# Side-chain preferences of a minibinder against a Streptomyces acyl carrier protein

## The starting design

The starting design is an 82-residue helical minibinder that rests two of its helices against an acyl carrier protein from Streptomyces. All structures and changes in binding described here come from computation, not from experiment.

Target sequence: MGATPVITVDRAVERLRRLLADTVEMEVGSVDPELPLSAFGIDSVNGTVLINDLERWSGVTLSRELLVGGLTVVELAQELMEALGPGSEAASEPSA

Starting binder sequence: SPGMSPKEEAAYLAEMAEAYQEAEAQFEEFLKENGLEDADDDEIEALFYDFLRDFLEENGLDPDKAQELARLYRRRRRLRRR

On binder helix 1, Ala10 and Leu13 lie against the target around Ser44, Val45 and Arg64. Binder Met16, Ala17 and Tyr20 gather around target Val68, with Tyr20 also reaching the loop residue Gly69.

Binder helix 3 follows a largely acidic stretch of the target. Binder Lys65 forms a salt bridge with target Glu65, while binder Glu68 sits near that same negative charge and hydrogen-bonds to target Ser63. Binder Leu69 and Leu72 supply nonpolar contact. Beyond them, binder Arg71, Arg75 and Arg80 form salt bridges among target Glu75, Glu79 and Glu82, and binder Arg76 hydrogen-bonds to the backbone of target Gly69.

Each mutant is compared with the parent, meaning the best design up to that point. A mutation is carried forward only when its mutant becomes the new parent.

## The nonpolar contacts and the acidic helix

With valine in place of binder Ala10 and phenylalanine in place of binder Leu69, the design is a much poorer predicted binder. In the parent, Ala10 touches target Ser44 and Val45 and makes a backbone hydrogen bond to Ser44, while Leu69 lies against target Glu65 and Val68. The mutant has no reliable modelled position on the target. Both substitutions add bulk and could crowd the interface, but their effects cannot be separated here.

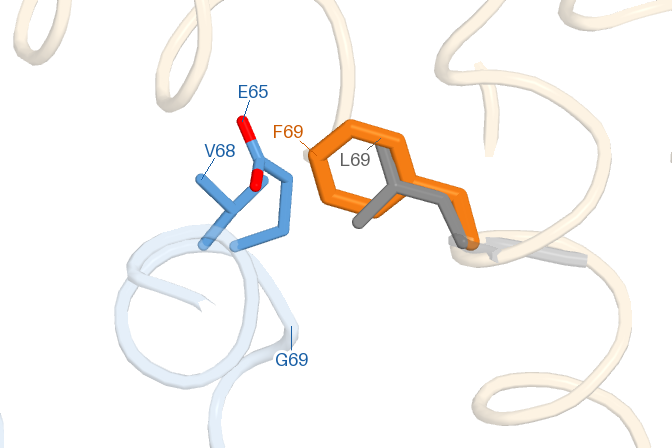
Phenylalanine (orange) in place of binder Leu69 (gray), with the mutant laid onto the parent's pose beside target Glu65, Val68 and Gly69 (blue). Throughout, dashed lines are the polar contacts of just the one model drawn; the discussion ignores those that don't recur across predictions.

Isoleucine in place of binder Leu72 gives a better predicted binder, which becomes the parent. Leucine contacts target Leu66 and Glu79, whereas isoleucine keeps Leu66 and exchanges Glu79 for Leu71. The two side chains are equal in size, but isoleucine branches closer to the backbone. That shape plausibly suits the nonpolar patch formed by the two target leucines.

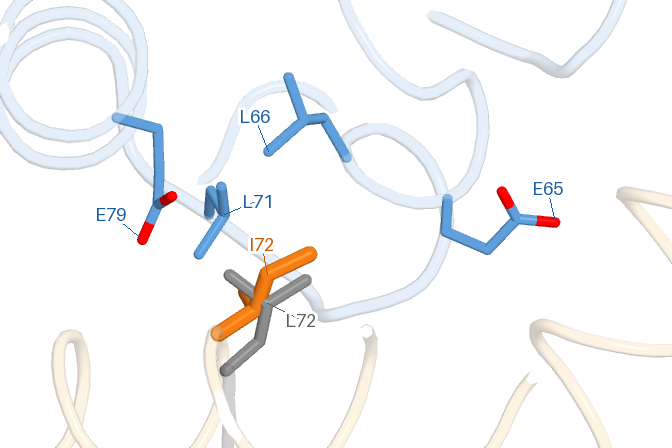
Isoleucine in place of binder Leu72, with target Glu65, Leu66, Leu71 and Glu79.

A mutant carrying tyrosine in place of binder Arg75 and lysine in place of binder Arg80 is a far poorer predicted binder. The parent's Arg75 forms salt bridges with target Glu79 and Glu82. Its Arg80 pairs with target Glu75 and hydrogen-bonds to the backbone of target Gly70. The mutant cannot be placed with confidence. Tyrosine removes a positive charge and lysine offers fewer hydrogen-bond donors than arginine, so either mutation could contribute.

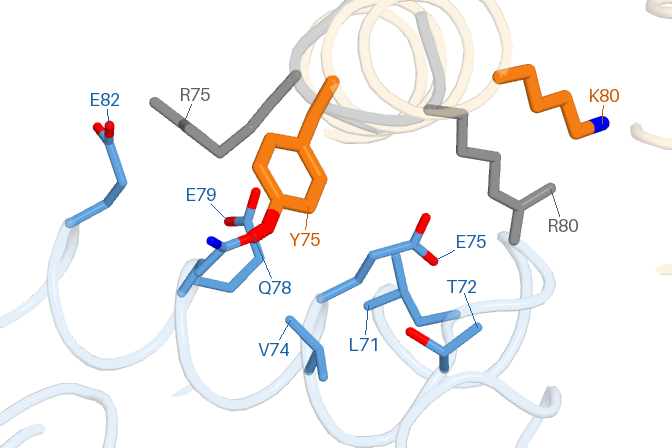
Tyrosine and lysine in place of binder Arg75 and Arg80, with target residues including Glu75, Glu79 and Glu82.

Serine in place of binder Leu13 makes a much poorer predicted binder. Leucine spans the space between target Ser44 and Arg64, and the serine mutant yields no dependable model of the complex. A short, polar side chain probably covers too little of this surface to hold helix 1 against it.

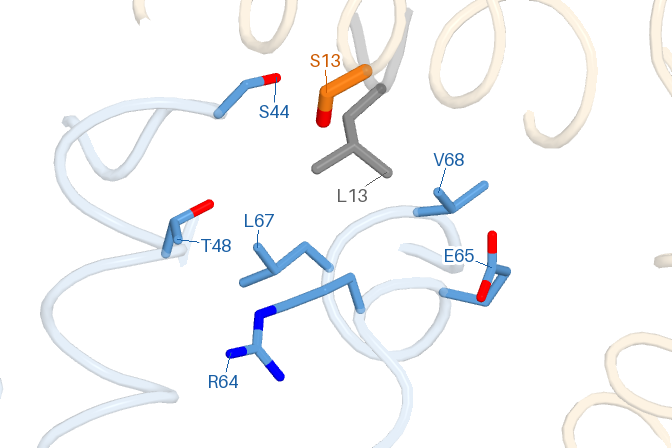
Serine in place of binder Leu13, laid onto the parent's pose near target Ser44, Arg64, Glu65 and Val68.

## Around target Val68 and the adjoining loop

When histidine stands in place of binder Leu69, the result is a far poorer predicted binder. Leucine's contacts with target Glu65 and Val68 give way to contact with Gly69. The effects spread along the interface: binder Ala10, Leu13 and Met16 lose their packing against target Ser44, Arg64 and Val68, respectively.

New contacts also appear. Binder Leu13 reaches target Val68, binder Tyr20 hydrogen-bonds to target Glu65, and binder Glu68 touches that glutamate too. These evidently do not compensate. A flat, polar ring seems a worse partner for the target's valine than an aliphatic side chain is.

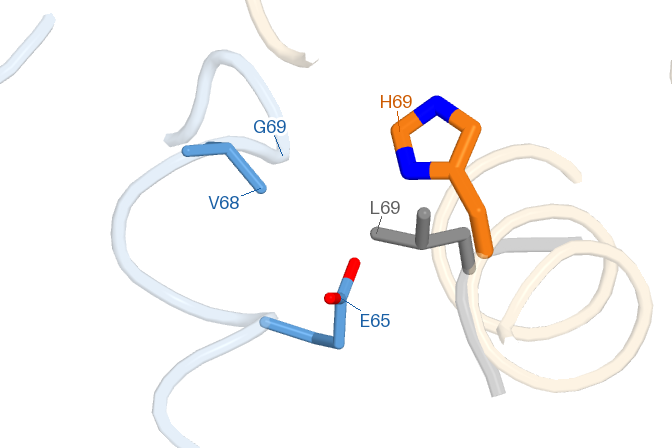
Histidine in place of binder Leu69, with target Glu65, Val68 and Gly69.

Tyrosine in place of binder Arg76 also produces a much poorer predicted binder. Arginine hydrogen-bonds to the backbone of target Gly69 and lies along Leu71 and Glu75. The mutant is modelled in a different pose, with the tyrosine against target Leu19, Val49, Leu50 and Asp53 and hydrogen-bonded to Thr23. These contacts belong to another surface and are not additions to the original interface. The loop site probably needs a flexible, positively charged donor that a rigid ring cannot imitate.

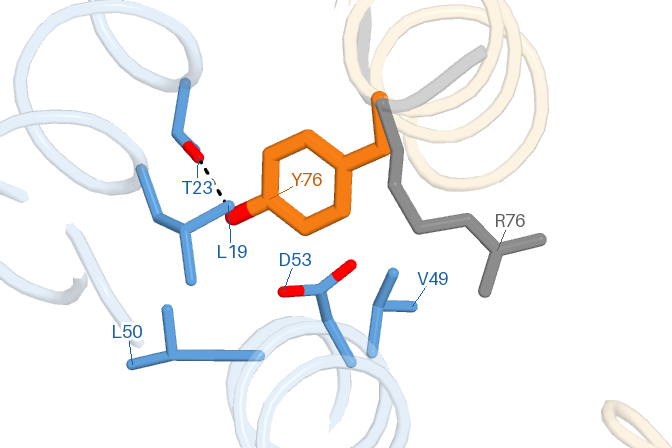
Tyrosine in place of binder Arg76, with the parent laid onto the mutant's pose near target Leu19, Thr23, Val49, Leu50 and Asp53.

## Helix 1 near Ser44, and helix 3 near Glu82

The mutant with arginine in place of binder Ala10 is a poorer predicted binder. It retains the backbone hydrogen bond to target Ser44 and the contact with Val45, but no longer packs against Ser44. A long, charged side chain may settle less well here, as neither of these target residues offers an opposite charge.

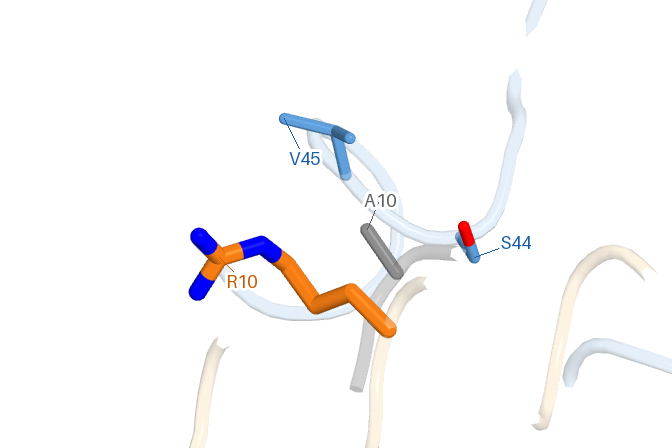
Arginine in place of binder Ala10, with target Ser44 and Val45.

Tyrosine in place of binder Leu13 leaves a comparable predicted binder, and the parent stands. Like leucine, the ring contacts target Arg64. It leaves Ser44, reaches Glu65 and Val68, and hydrogen-bonds to Glu65. Meanwhile, binder Ala10 loses both its hydrogen bond and its packing with target Ser44, so gains and losses may cancel. Set beside the serine mutant, this suggests that position 13 needs a sizeable side chain with nonpolar surface, though not necessarily leucine.

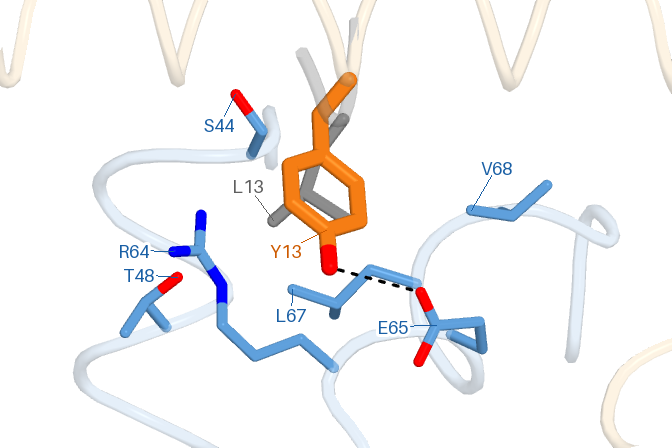
Tyrosine in place of binder Leu13, with target residues including Ser44, Arg64, Glu65 and Val68.

Putting proline in place of binder Arg75 yields a far poorer predicted binder. The complex is too uncertain to assign new contacts. Proline cannot make arginine's salt bridges to target Glu79 and Glu82, and it lacks the backbone amide hydrogen that a helix relies on. Lost charge pairing and distortion of helix 3 are both plausible causes.

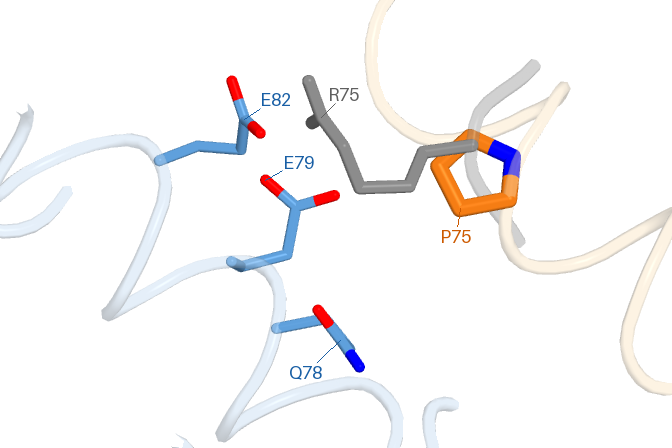
Proline in place of binder Arg75, laid onto the parent's pose beside target Gln78, Glu79 and Glu82.

Aspartate in place of binder Leu13, together with phenylalanine in place of binder Ala14, gives a much poorer predicted binder. In the parent, Leu13 rests on target Ser44 and Arg64, and Ala14 makes a backbone hydrogen bond to Ser44. No trustworthy arrangement emerges for the mutant. Aspartate is short and polar, like the serine tried earlier, while phenylalanine may crowd a close approach. Neither can be singled out.

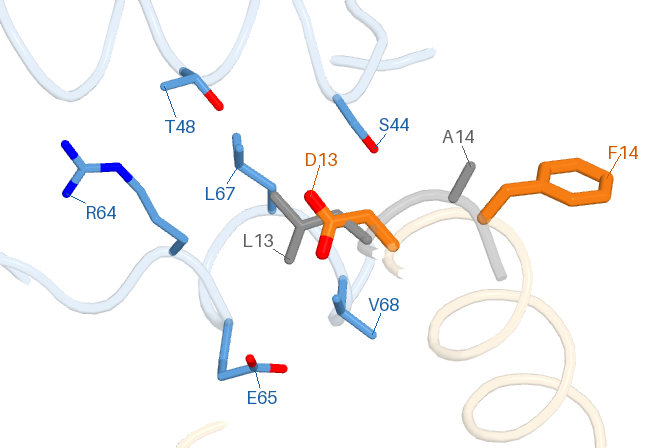
Aspartate and phenylalanine in place of binder Leu13 and Ala14, with target residues including Ser44, Thr48 and Arg64.

With glutamine in place of binder Ala10, the design is neither a better nor a poorer predicted binder, and the mutation is not retained. Glutamine reproduces alanine's backbone hydrogen bond to target Ser44 and its packing on Ser44 and Val45. The position therefore has room for a longer neutral side chain, which suggests that arginine's penalty reflects its charge or its still greater size.

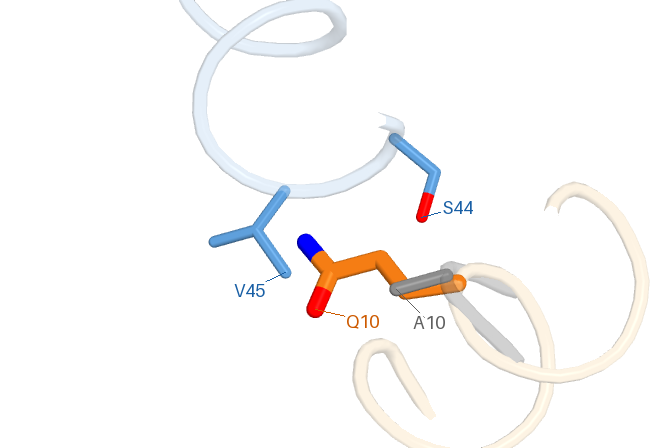
Glutamine in place of binder Ala10, with target Ser44 and Val45.

## From target Ser63 to the glycine loop

Serine in place of binder Lys65 and tyrosine in place of binder Glu68 together make a better predicted binder, and both pass into the new parent. At binder position 65, packing and a salt bridge with target Glu65 are replaced by a hydrogen bond. At position 68, the parent's glutamate touches only target Ser63, whereas tyrosine covers Ser63, Glu65 and Leu66.

Elsewhere, binder Leu13 gains contact with target Glu65, binder Ile72 loses target Leu66, and binder Arg75 stops packing on target Glu79. Broader coverage by the ring and removal of a negative charge near an acidic residue could explain the gain, but neither mutation is tested alone.

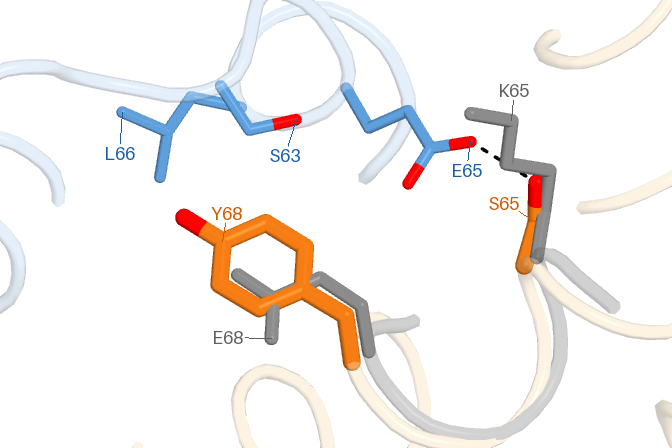
Serine and tyrosine in place of binder Lys65 and Glu68, with target Ser63, Glu65 and Leu66.

Lysine in place of binder Arg76 gives a better predicted binder and is carried forward. It keeps arginine's hydrogen bond to the backbone of target Gly69 and its packing on Leu71 and Glu75. The only other change is that binder Leu69 no longer touches target Glu65, so the contacts do not explain the improvement. Unlike tyrosine, lysine does preserve a flexible chain with a positive tip.

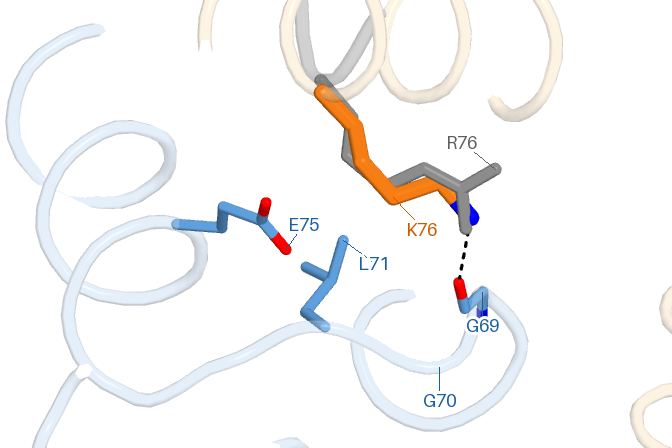
Lysine in place of binder Arg76, with target Gly69, Gly70, Leu71 and Glu75.

A much poorer predicted binder results from leucine in place of binder Tyr20. Tyrosine covers target Val68 and Gly69, but leucine reaches only Val68, which binder Leu13 now also touches. Because glycine has no side chain, it leaves backbone exposed for a flat ring to lie against. The shorter leucine probably cannot provide that cover.

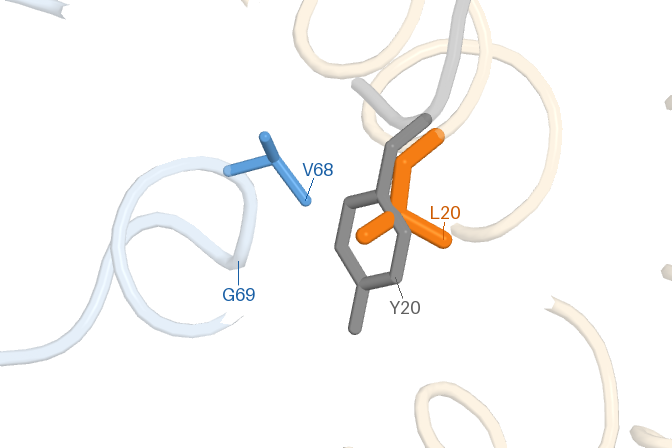
Leucine in place of binder Tyr20, with target Val68 and Gly69.

Glutamine in place of binder Tyr68, combined with tryptophan in place of binder Lys76, makes a far poorer predicted binder. The modelled pose changes. Position 68 leaves target Ser63, Glu65 and Leu66 to hydrogen-bond with Asn46. Position 76 leaves target Gly69, Leu71 and Glu75, and only grazes Asp53. The shift recalls the earlier aromatic substitution at position 76, although removal of the Tyr68 ring may matter as well.

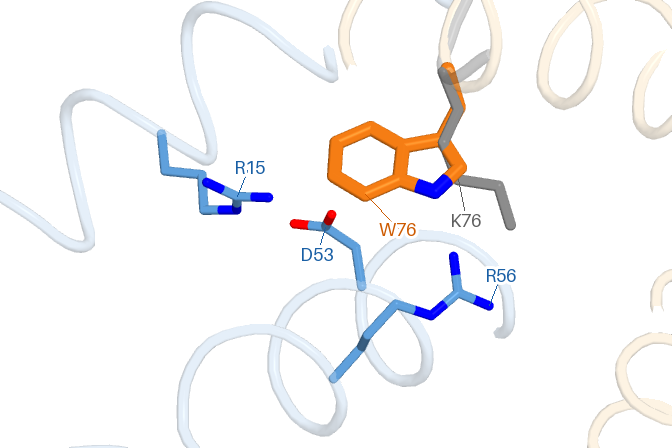
Tryptophan in place of binder Lys76, with the parent laid onto the mutant's pose near target Arg15, Asp53 and Arg56.

Phenylalanine in place of binder Leu69, this time alone, gives a poorer predicted binder. The ring keeps leucine's contact with target Val68 and adds Glu65, and binder Glu9 gains contact with target Arg64. However, binder Tyr68 loses target Leu66. The larger side chain may disturb the fit of its neighbour, and as with histidine, a ring appears less suitable here than leucine.

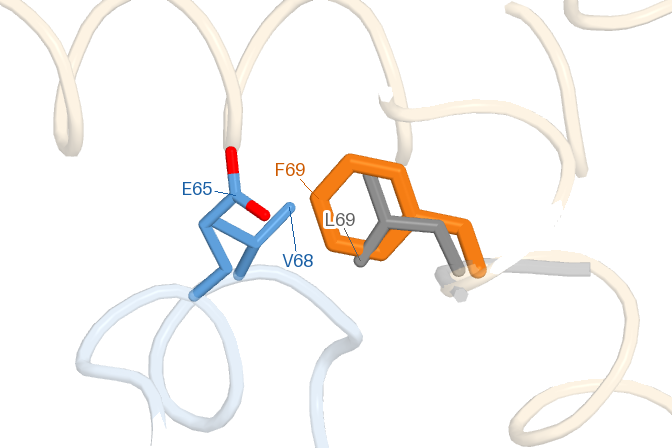
Phenylalanine in place of binder Leu69, with target Glu65 and Val68.

## Along target Glu75 to Glu82

The mutant with lysine in place of binder Arg75 is a much poorer predicted binder. Salt bridges to target Glu79 and Glu82 persist, but packing against Glu82 disappears. Binder Leu79 also loses contact with target Gln78, and binder Arg80 no longer packs on target Glu75. Charge alone thus seems insufficient, and arginine's broad guanidinium group may help seat this end of the helix. The same exchange that helps at position 76 is costly one residue away.

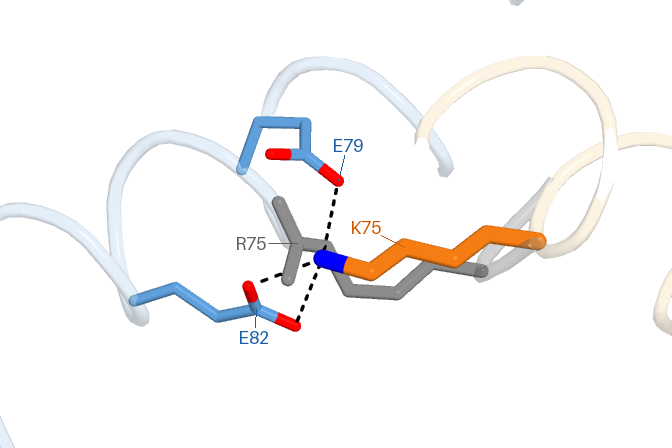
Lysine in place of binder Arg75, with target Glu79 and Glu82.

Phenylalanine in place of binder Leu79 gives an about equally good predicted binder, so leucine stays. Both side chains contact target Glu75 and Gln78, and the ring also reaches Val74. This site seems able to accommodate extra bulk without benefiting from it.

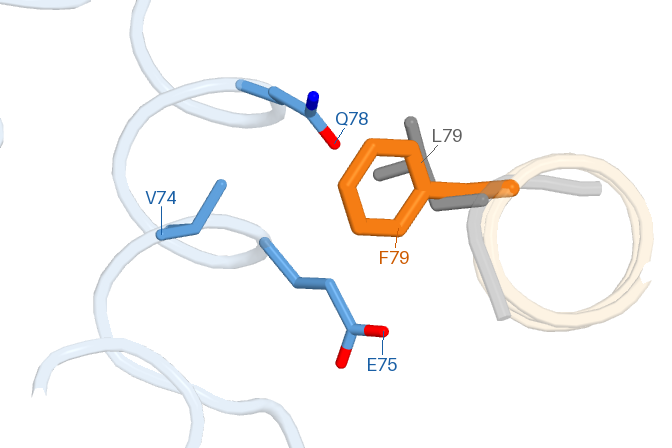
Phenylalanine in place of binder Leu79, with target Val74, Glu75 and Gln78.

## The resulting interface

The best design carries serine in place of Lys65, tyrosine in place of Glu68, isoleucine in place of Leu72 and lysine in place of Arg76, all on binder helix 3. It is a far better predicted binder than the starting design, and its interface is modelled with confidence.

Final binder sequence: SPGMSPKEEAAYLAEMAEAYQEAEAQFEEFLKENGLEDADDDEIEALFYDFLRDFLEENGLDPDSAQYLARIYRRKRRLRRR

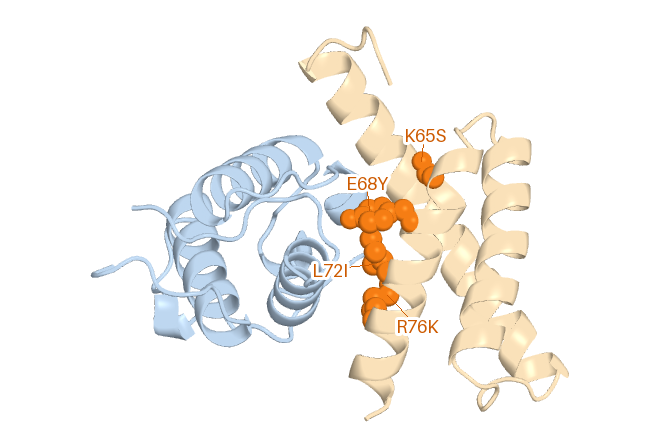
The whole final complex, with the target in pale blue, the binder in pale orange and the side chains that differ from the start as orange spheres.

On binder helix 1, the predictions favor alanine or glutamine at position 10 beside target Ser44, and leucine or tyrosine at position 13 beside target Arg64 and Glu65. They also favor the ring of binder Tyr20 across target Val68 and Gly69. Binder Met16 shares the contact with Val68 but is not varied.

On binder helix 3, they favor Ser65 and Tyr68 as a pair against the target's Ser63 to Leu66 stretch. Aliphatic side chains suit the middle, with binder Leu69 on target Val68 and binder Ile72 against target Leu71 and Glu79. Basic residues suit the remainder: binder Lys76 at the target's Gly69 backbone, and binder Arg75 between target Glu79 and Glu82. Binder Arg80 links target Gly70 and Glu75, though it is never changed alone, and binder position 79 accepts leucine or phenylalanine.

The predictions argue against arginine at binder position 10, short polar residues at 13, leucine at 20, rings at 69 or 76, and replacing Arg75, even with lysine. Overall, they favor close nonpolar cover around target Val68 and Leu71, flanked by positive side chains that match the target's acidic helix in shape as well as charge.